The target is molybdenum cofactor biosynthesis protein MoaE from a Dehalococcoidia bacterium.

Target sequence: MLIRVTSEQLHPQEAIDAVRQNEAGAIDVFLGIVRNSNKGRAVNHLVYEAYPSMAEKTMLELAEEAVERFDLTGSAVLHRTGRLEIGETSLLVAVSAGHRAATFEAGHWLVNEIKRRVPVWKKEVWADGEEWIEGPESLGIERAPASIQDS

Starting nanobody binder, numbered sequentially along the chain: EVQLVESGGGLVQPGGSLRLSCAASGRTSDVIAMGWYRQAPGKGRELVAGINARDGVTGYADSVKGRFTISRDNAKNTLYLQMNSLRPEDTAVYYCAFLSSYDEGGGIYKKVYWGQGTLVTVSS

Backbone model:
Amino acid sequence: MLIRVTSEQLHPQEAIDAVRQNEAGAIDVFLGIVRNSNKGRAVNHLVYEAYPSMAEKTMLELAEEAVERFDLTGSAVLHRTGRLEIGETSLLVAVSAGHRAATFEAGHWLVNEIKRRVPVWKKEVWADGEEWIEGPESLGIERAPASIQDS
Amino acid sequence: EVQLVESGGGLVQPGGSLRLSCAASGRTSDVIAMGWYRQAPGKGRELVAGINARDGVTGYADSVKGRFTISRDNAKNTLYLQMNSLRPEDTAVYYCAFLSSYDEGGGIYKKVYWGQGTLVTVSS
Repeated sequence: MLIRVTSEQLHPQEAIDAVRQNEAGAIDVFLGIVRNSNKGRAVNHLVYEAYPSMAEKTMLELAEEAVERFDLTGSAVLHRTGRLEIGETSLLVAVSAGHRAATFEAGHWLVNEIKRRVPVWKKEVWADGEEWIEGPESLGIERAPASIQDS
Repeated sequence: EVQLVESGGGLVQPGGSLRLSCAASGRTSDVIAMGWYRQAPGKGRELVAGINARDGVTGYADSVKGRFTISRDNAKNTLYLQMNSLRPEDTAVYYCAFLSSYDEGGGIYKKVYWGQGTLVTVSS
């Protein structure tokens, strides 16, 4: 099991290698990456802040929960901190299991729980300012239809 | 929906101590972490101390390790920063920050709540 909070660039192959096992028939990998826009504004870069002592503990607990819940053969969770440019990876998750269905279910669950429970702060920096926000990459916001009405 | 009010700032000599307080009101059930930021003149905000709301695990910036202690009183909904062995470079506006996570519309959101800040000046 590989857990890391680091200011260094994340490398997907390291996570893949950490979860590869002979009894695993599938590996699923998620990359959270910096987009060039958010809420109609051009994004210049992001800043992620966390303390490894705090964030890694929660990441490890979640990875262990995923292994137990989905019968995984391996799990890896890495989060980058500091300044990230457009296109760089902020979150790297890899899971392995005997069969593909468990990897997809675990990957989805684990990414959501990381976003829900891991204490990492994100700041978006735009051409004309900056704001501490939870960015669209954390969203399951469906696009709202104009005609939905509660009665 | 969380309101934060800092207090305890002031003027202190090098080597002195201050204790900052952050009183929280409103709904805090979604808070996953709390922390102290500081902003020195002409600089960006810096996270100096944090505490996990669930398990109380703490983290500190290297510049304050061994001198600053973050703590909380859940009964009073109050976050503290004990600052010892203060130095002139600790002069800044200190901000309390609460990180919340919540579900809405099928998505997972985080929000940072900020206090208004309290000024700490370390000068002889």

All structures and binding outcomes here are computer predictions rather than measurements.

## Step 1: L99R

Problem: In the starting binder, L99 of CDR3 rests against the target's P119, V120 and W121. Is the L99R variant predicted to bind worse?

Solution: Yes, worse. Arginine hydrogen-bonds to the target's V118 and V120 backbone, but the pose shifts, and it loses P119 while binder L47 loses W121. This nonpolar patch probably suits leucine better than a charge.

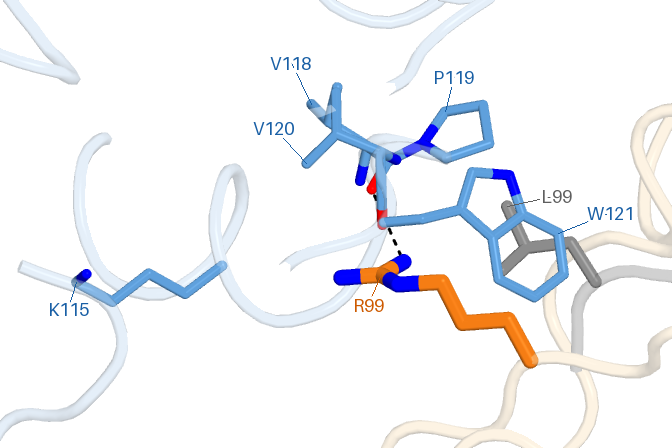
L99R beside target V118, P119, V120 and W121, with the old side chain gray, the new one orange and target residues blue. In every panel, a dashed line is a polar contact in that particular model; the text counts only contacts that most of the models share.

## Step 2: K110I

Problem: The binder's K110, in CDR3, lies along target K115 and hydrogen-bonds to the backbone of target V118. If I introduce K110I, does predicted binding go down?

Solution: Yes, it drops sharply, and no reliable pose emerges. Isoleucine is branched and has no polar tip, so it probably cannot replace lysine's link to the target backbone.

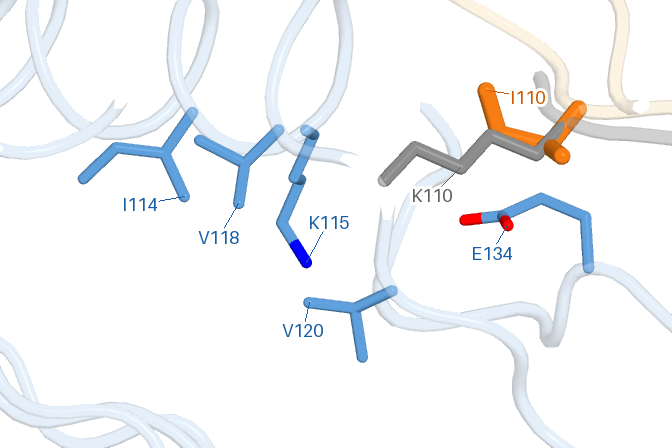
K110I laid onto the earlier pose, near target K115 and V118.

## Step 3: S101A

Problem: In CDR3, binder S101 touches target R116 and hydrogen-bonds to its backbone. Does S101A cost us any predicted binding?

Solution: No cost; binding holds. Alanine still touches R116 in a shifted pose, suggesting that a small side chain suffices without the hydrogen bond. With no gain, serine stays.

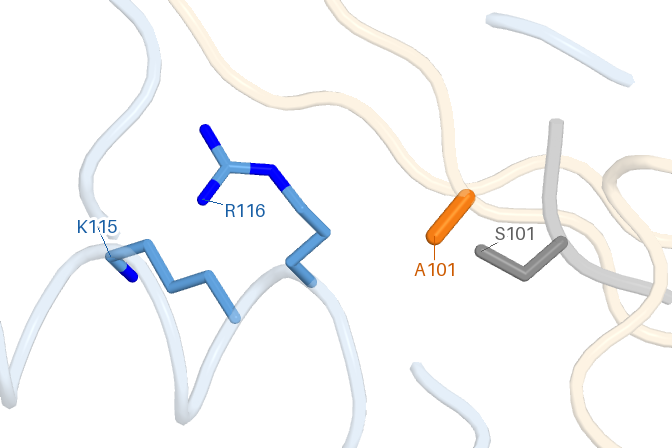
S101A beside target K115 and R116.

## Step 4: V112M

Problem: The binder's V112, in CDR3, sits against target W121. Tell me plainly whether V112M helps or harms predicted binding.

Solution: It helps, and V112M enters the current lead. Methionine keeps the W121 contact, and its flexible chain may fit the ring better. As the pose adjusts, binder I32 gains target R116 and P119 and binder N52 gains target M54, though binder S101 loses its hydrogen bond.

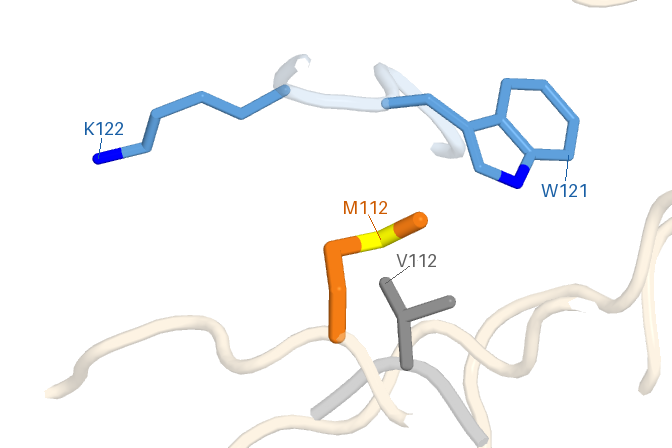
V112M beside target W121 and K122.

## Step 5: I32T

Problem: In the current lead, I32 of CDR1 nestles against target R116, R117 and P119. Up, down, or flat: predicted binding after I32T?

Solution: Down. Threonine hydrogen-bonds to the R116 backbone and still touches R117, but no longer packs against R116 or P119. The new bond apparently cannot repay the lost nonpolar contact.

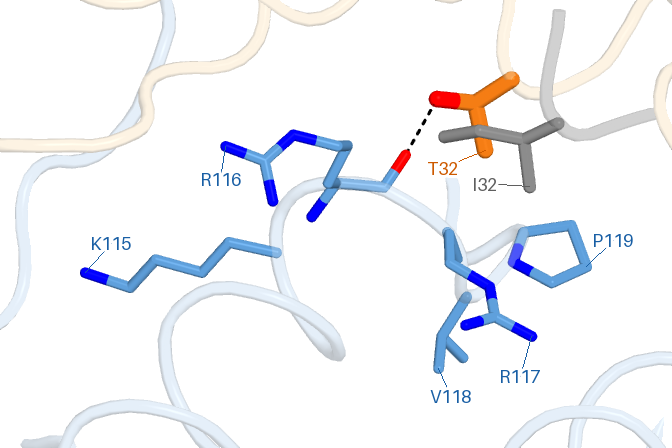
I32T beside target R116, R117 and P119.

## Step 6: D103E

Problem: The binder's D103, in CDR3, forms a salt bridge with target R116. Is the D103E variant expected to bind worse?

Solution: No, about equally. The pose shifts and glutamate only grazes R116, so the bridge seems to matter little in this setting. The current lead keeps aspartate.

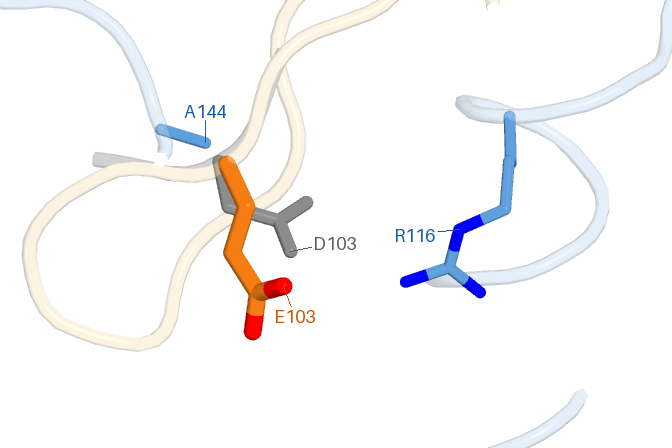
D103E near target R116 and A144, with the old binder laid onto the new pose.

## Step 7: N52W

Problem: In CDR2, binder N52 touches M54 and hydrogen-bonds to T58 on a target helix. If I introduce N52W, does modelled binding go down?

Solution: Yes, it drops steeply, leaving no trustworthy pose. Tryptophan is probably too bulky to sit against this helix and preserve the bond to T58.

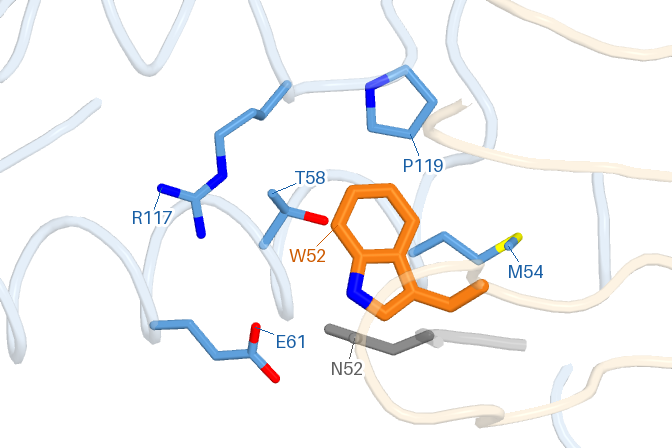
N52W beside target M54, T58 and E61.

## Step 8: L99E

Problem: In the current lead, L99 of CDR3 contacts target P119 and W121. Does L99E cost us any predicted binding?

Solution: Yes, binding is reduced. In a shifted pose, glutamate keeps only W121, and binder N52 comes away from target M54. Both charges have now fared worse here, which points to a nonpolar preference.

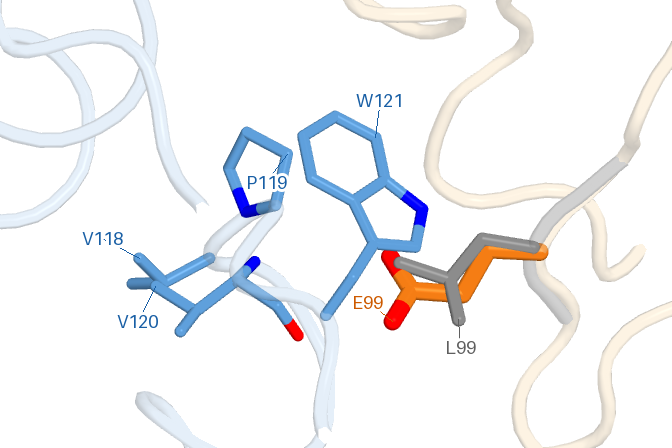
L99E near target P119 and W121, with the old binder laid onto the new pose.

## Step 9: G59V

Problem: The binder's G59, in CDR2, only brushes target Y51 and M54. Tell me plainly whether G59V helps or harms computed binding.

Solution: Neither, really. Valine meets M54, and the shifted binder gains packing against target Y51 and R117. However, binder A33 and L47 lose target W121, and binder V48 loses its backbone bond to Y51. The changes seem to cancel, and glycine stays.

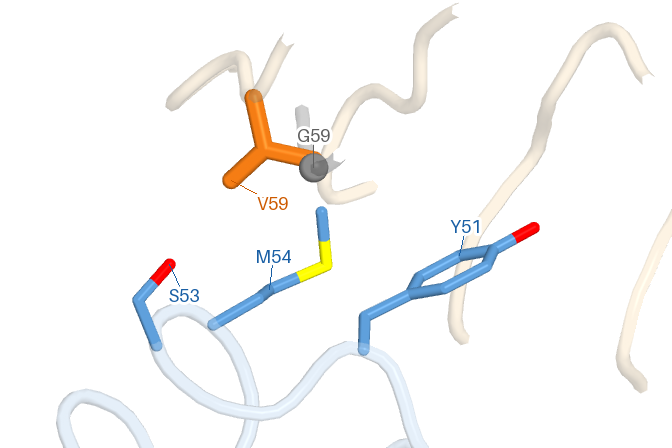
G59V beside target Y51, S53 and M54.

## Step 10: V57T

Problem: In CDR2, binder V57 leans on target M54 and K57. Up, down, or flat: predicted binding after V57T?

Solution: Flat. Threonine, similar in shape to valine, keeps M54 and trades packing against K57 for a hydrogen bond to it. The exchange looks even, and valine stays.

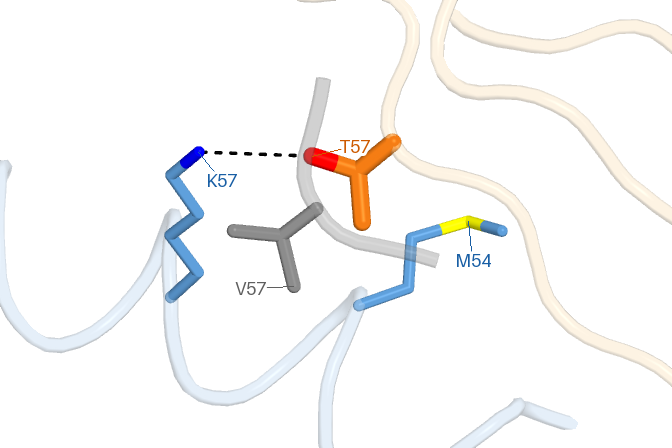
V57T beside target M54 and K57.

## Step 11: S101G

Problem: In the current lead, S101 of CDR3 makes only faint contact with target K115 and R116. Is the S101G variant predicted to bind worse?

Solution: Yes, much worse. Glycine makes no lasting target contact, and binder I32 loses target P119. These small losses hardly explain the drop. Since alanine was tolerated earlier, glycine may make the loop too flexible.

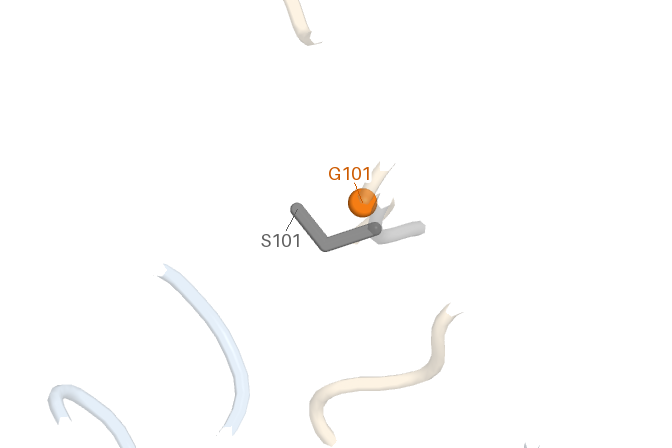
S101G with the old binder laid onto the new pose and no target residue close enough to draw.

## Step 12: K110Q

Problem: The binder's K110 still lies against target K115 and bonds to the backbone of target V118. If I introduce K110Q, does predicted binding go down?

Solution: No, it goes up, and K110Q joins V112M in the current lead. Glutamine hydrogen-bonds to the K115 backbone and touches both K115 and target E134. Binder Y37 and W114 gain target W132, while binder L99 loses target W121. Unlike isoleucine, glutamine keeps a polar tip, and it probably benefits from placing no positive charge beside K115.

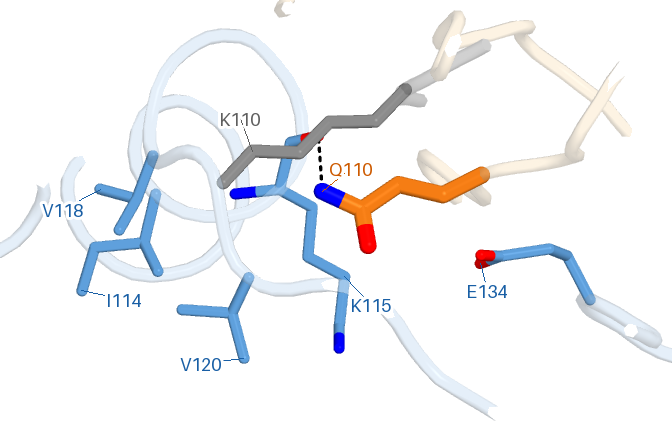
K110Q beside target K115, V118 and E134.

## Step 13: D103E

Problem: With Q110 now in the binder, its D103 still forms a salt bridge with target R116. Does D103E cost us any predicted binding in this setting?

Solution: No, it gains binding, and D103E joins the current lead. This time glutamate keeps the bridge. The pose shifts, bringing binder Y37, M112 and W114 against target E49, K122 and P136 respectively, while packing against target W132 is lost. The longer acid may let the binder settle differently while holding R116. It was neutral before K110Q, so its value seems to depend on context.

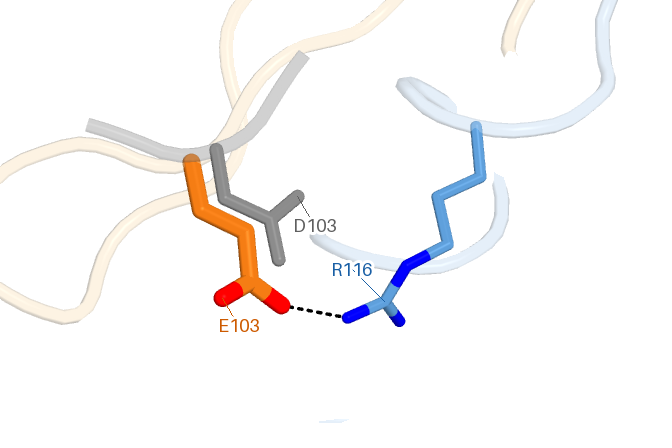
D103E beside target R116.

## Step 14: Q110R

Problem: In CDR3, binder Q110 touches target K115 and hydrogen-bonds to its backbone. Tell me plainly whether Q110R helps or harms modelled binding.

Solution: It harms. Arginine bonds to the backbone of target I114, K115, V118 and V120, but the pose moves. Binder Y37 loses packing against target E49 and W121, and binder R45 loses its backbone bond to target K123. Those losses, and a positive charge back beside K115, probably outweigh the extra bonds.

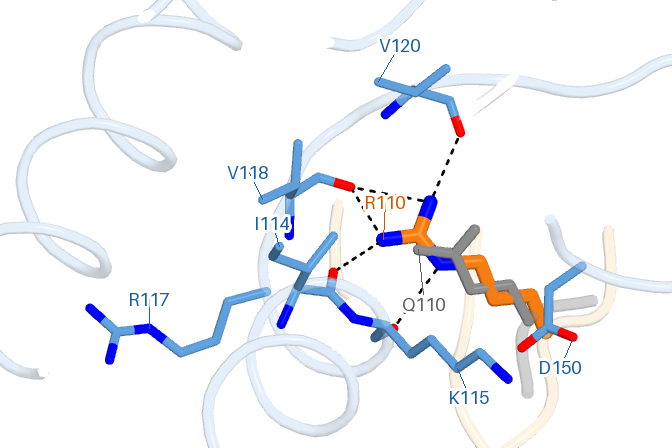
Q110R beside target I114, K115, V118 and V120.

## Step 15: Y109Q

Problem: The binder's Y109, in CDR3, has no persistent contact with the target. Up, down, or flat: predicted binding after Y109Q?

Solution: Flat. Glutamine also stays clear, although neighboring binder I108 gains a backbone hydrogen bond to target N112. This side chain probably contributes little to the interface, and tyrosine stays.

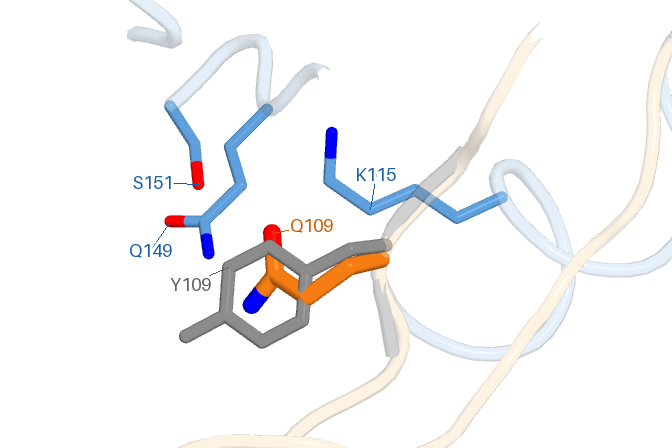
Y109Q near target K115, Q149 and S151.

## Step 16: S101L

Problem: The binder's S101 still only skims target K115 and R116. Is the S101L variant expected to bind worse?

Solution: Yes, far worse. Leucine packs against R116, but the pose changes. Despite new backbone bonds to target Y51, binder A33 loses target P119, and binder Y37 loses packing against target E49 and W121. Together with alanine and glycine, this suggests that the position needs a side chain, but a small one.

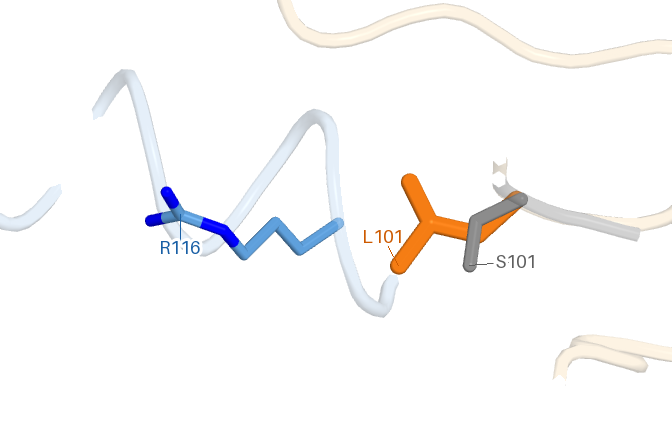
S101L near target R116, with the old binder laid onto the new pose.

## Step 17: I108Q

Problem: In CDR3, binder I108 lies across N112, K115 and R116 of a target helix. If I introduce I108Q, does computed binding go down?

Solution: Yes, it drops. Glutamine touches the same residues and adds a hydrogen bond to R116, so the contacts alone do not explain the loss. Isoleucine may better cover the nonpolar stems of those side chains.

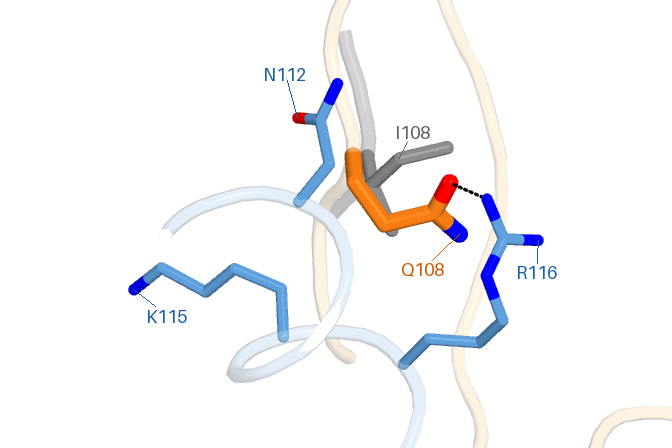
I108Q beside target N112, K115 and R116.

## What this target wants

The best design carries V112M, K110Q and D103E. It has a confidently modelled interface and is predicted to bind far better than the start.

Final binder sequence: EVQLVESGGGLVQPGGSLRLSCAASGRTSDVIAMGWYRQAPGKGRELVAGINARDGVTGYADSVKGRFTISRDNAKNTLYLQMNSLRPEDTAVYYCAFLSSYEEGGGIYQKMYWGQGTLVTVSS

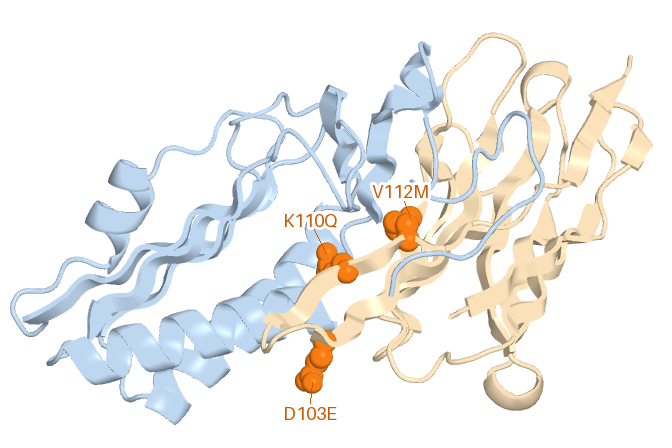
The final complex, with the target pale blue, the binder pale orange and the side chains that differ from the start as orange spheres.

The predictions favor nonpolar side chains at binder I32, L99, I108 and M112, covering the target's surface from N112 to K122, especially K115, R116 and W121. They favor neutral, polar glutamine at binder position 110, bonded to the target's K115 backbone, and with it glutamate at 103, paired with target R116. Binder position 101 does best with serine or alanine, and 52 with compact asparagine against target M54 and T58.

The binder's framework also shares the modelled interface, with Y37 and L47 against target E49 and W121, and V48 and A49 bonded through the backbone to target Y51. Binder positions 57, 59 and 109 tolerate the replacements tried.

The predictions argue against charge at binder position 99, polar replacements at 32 and 108, bulk at 52 or 101, glycine at 101, and isoleucine or a positive charge at 110. Extra hydrogen bonds repeatedly fail to improve predicted binding when they come at the expense of nonpolar packing.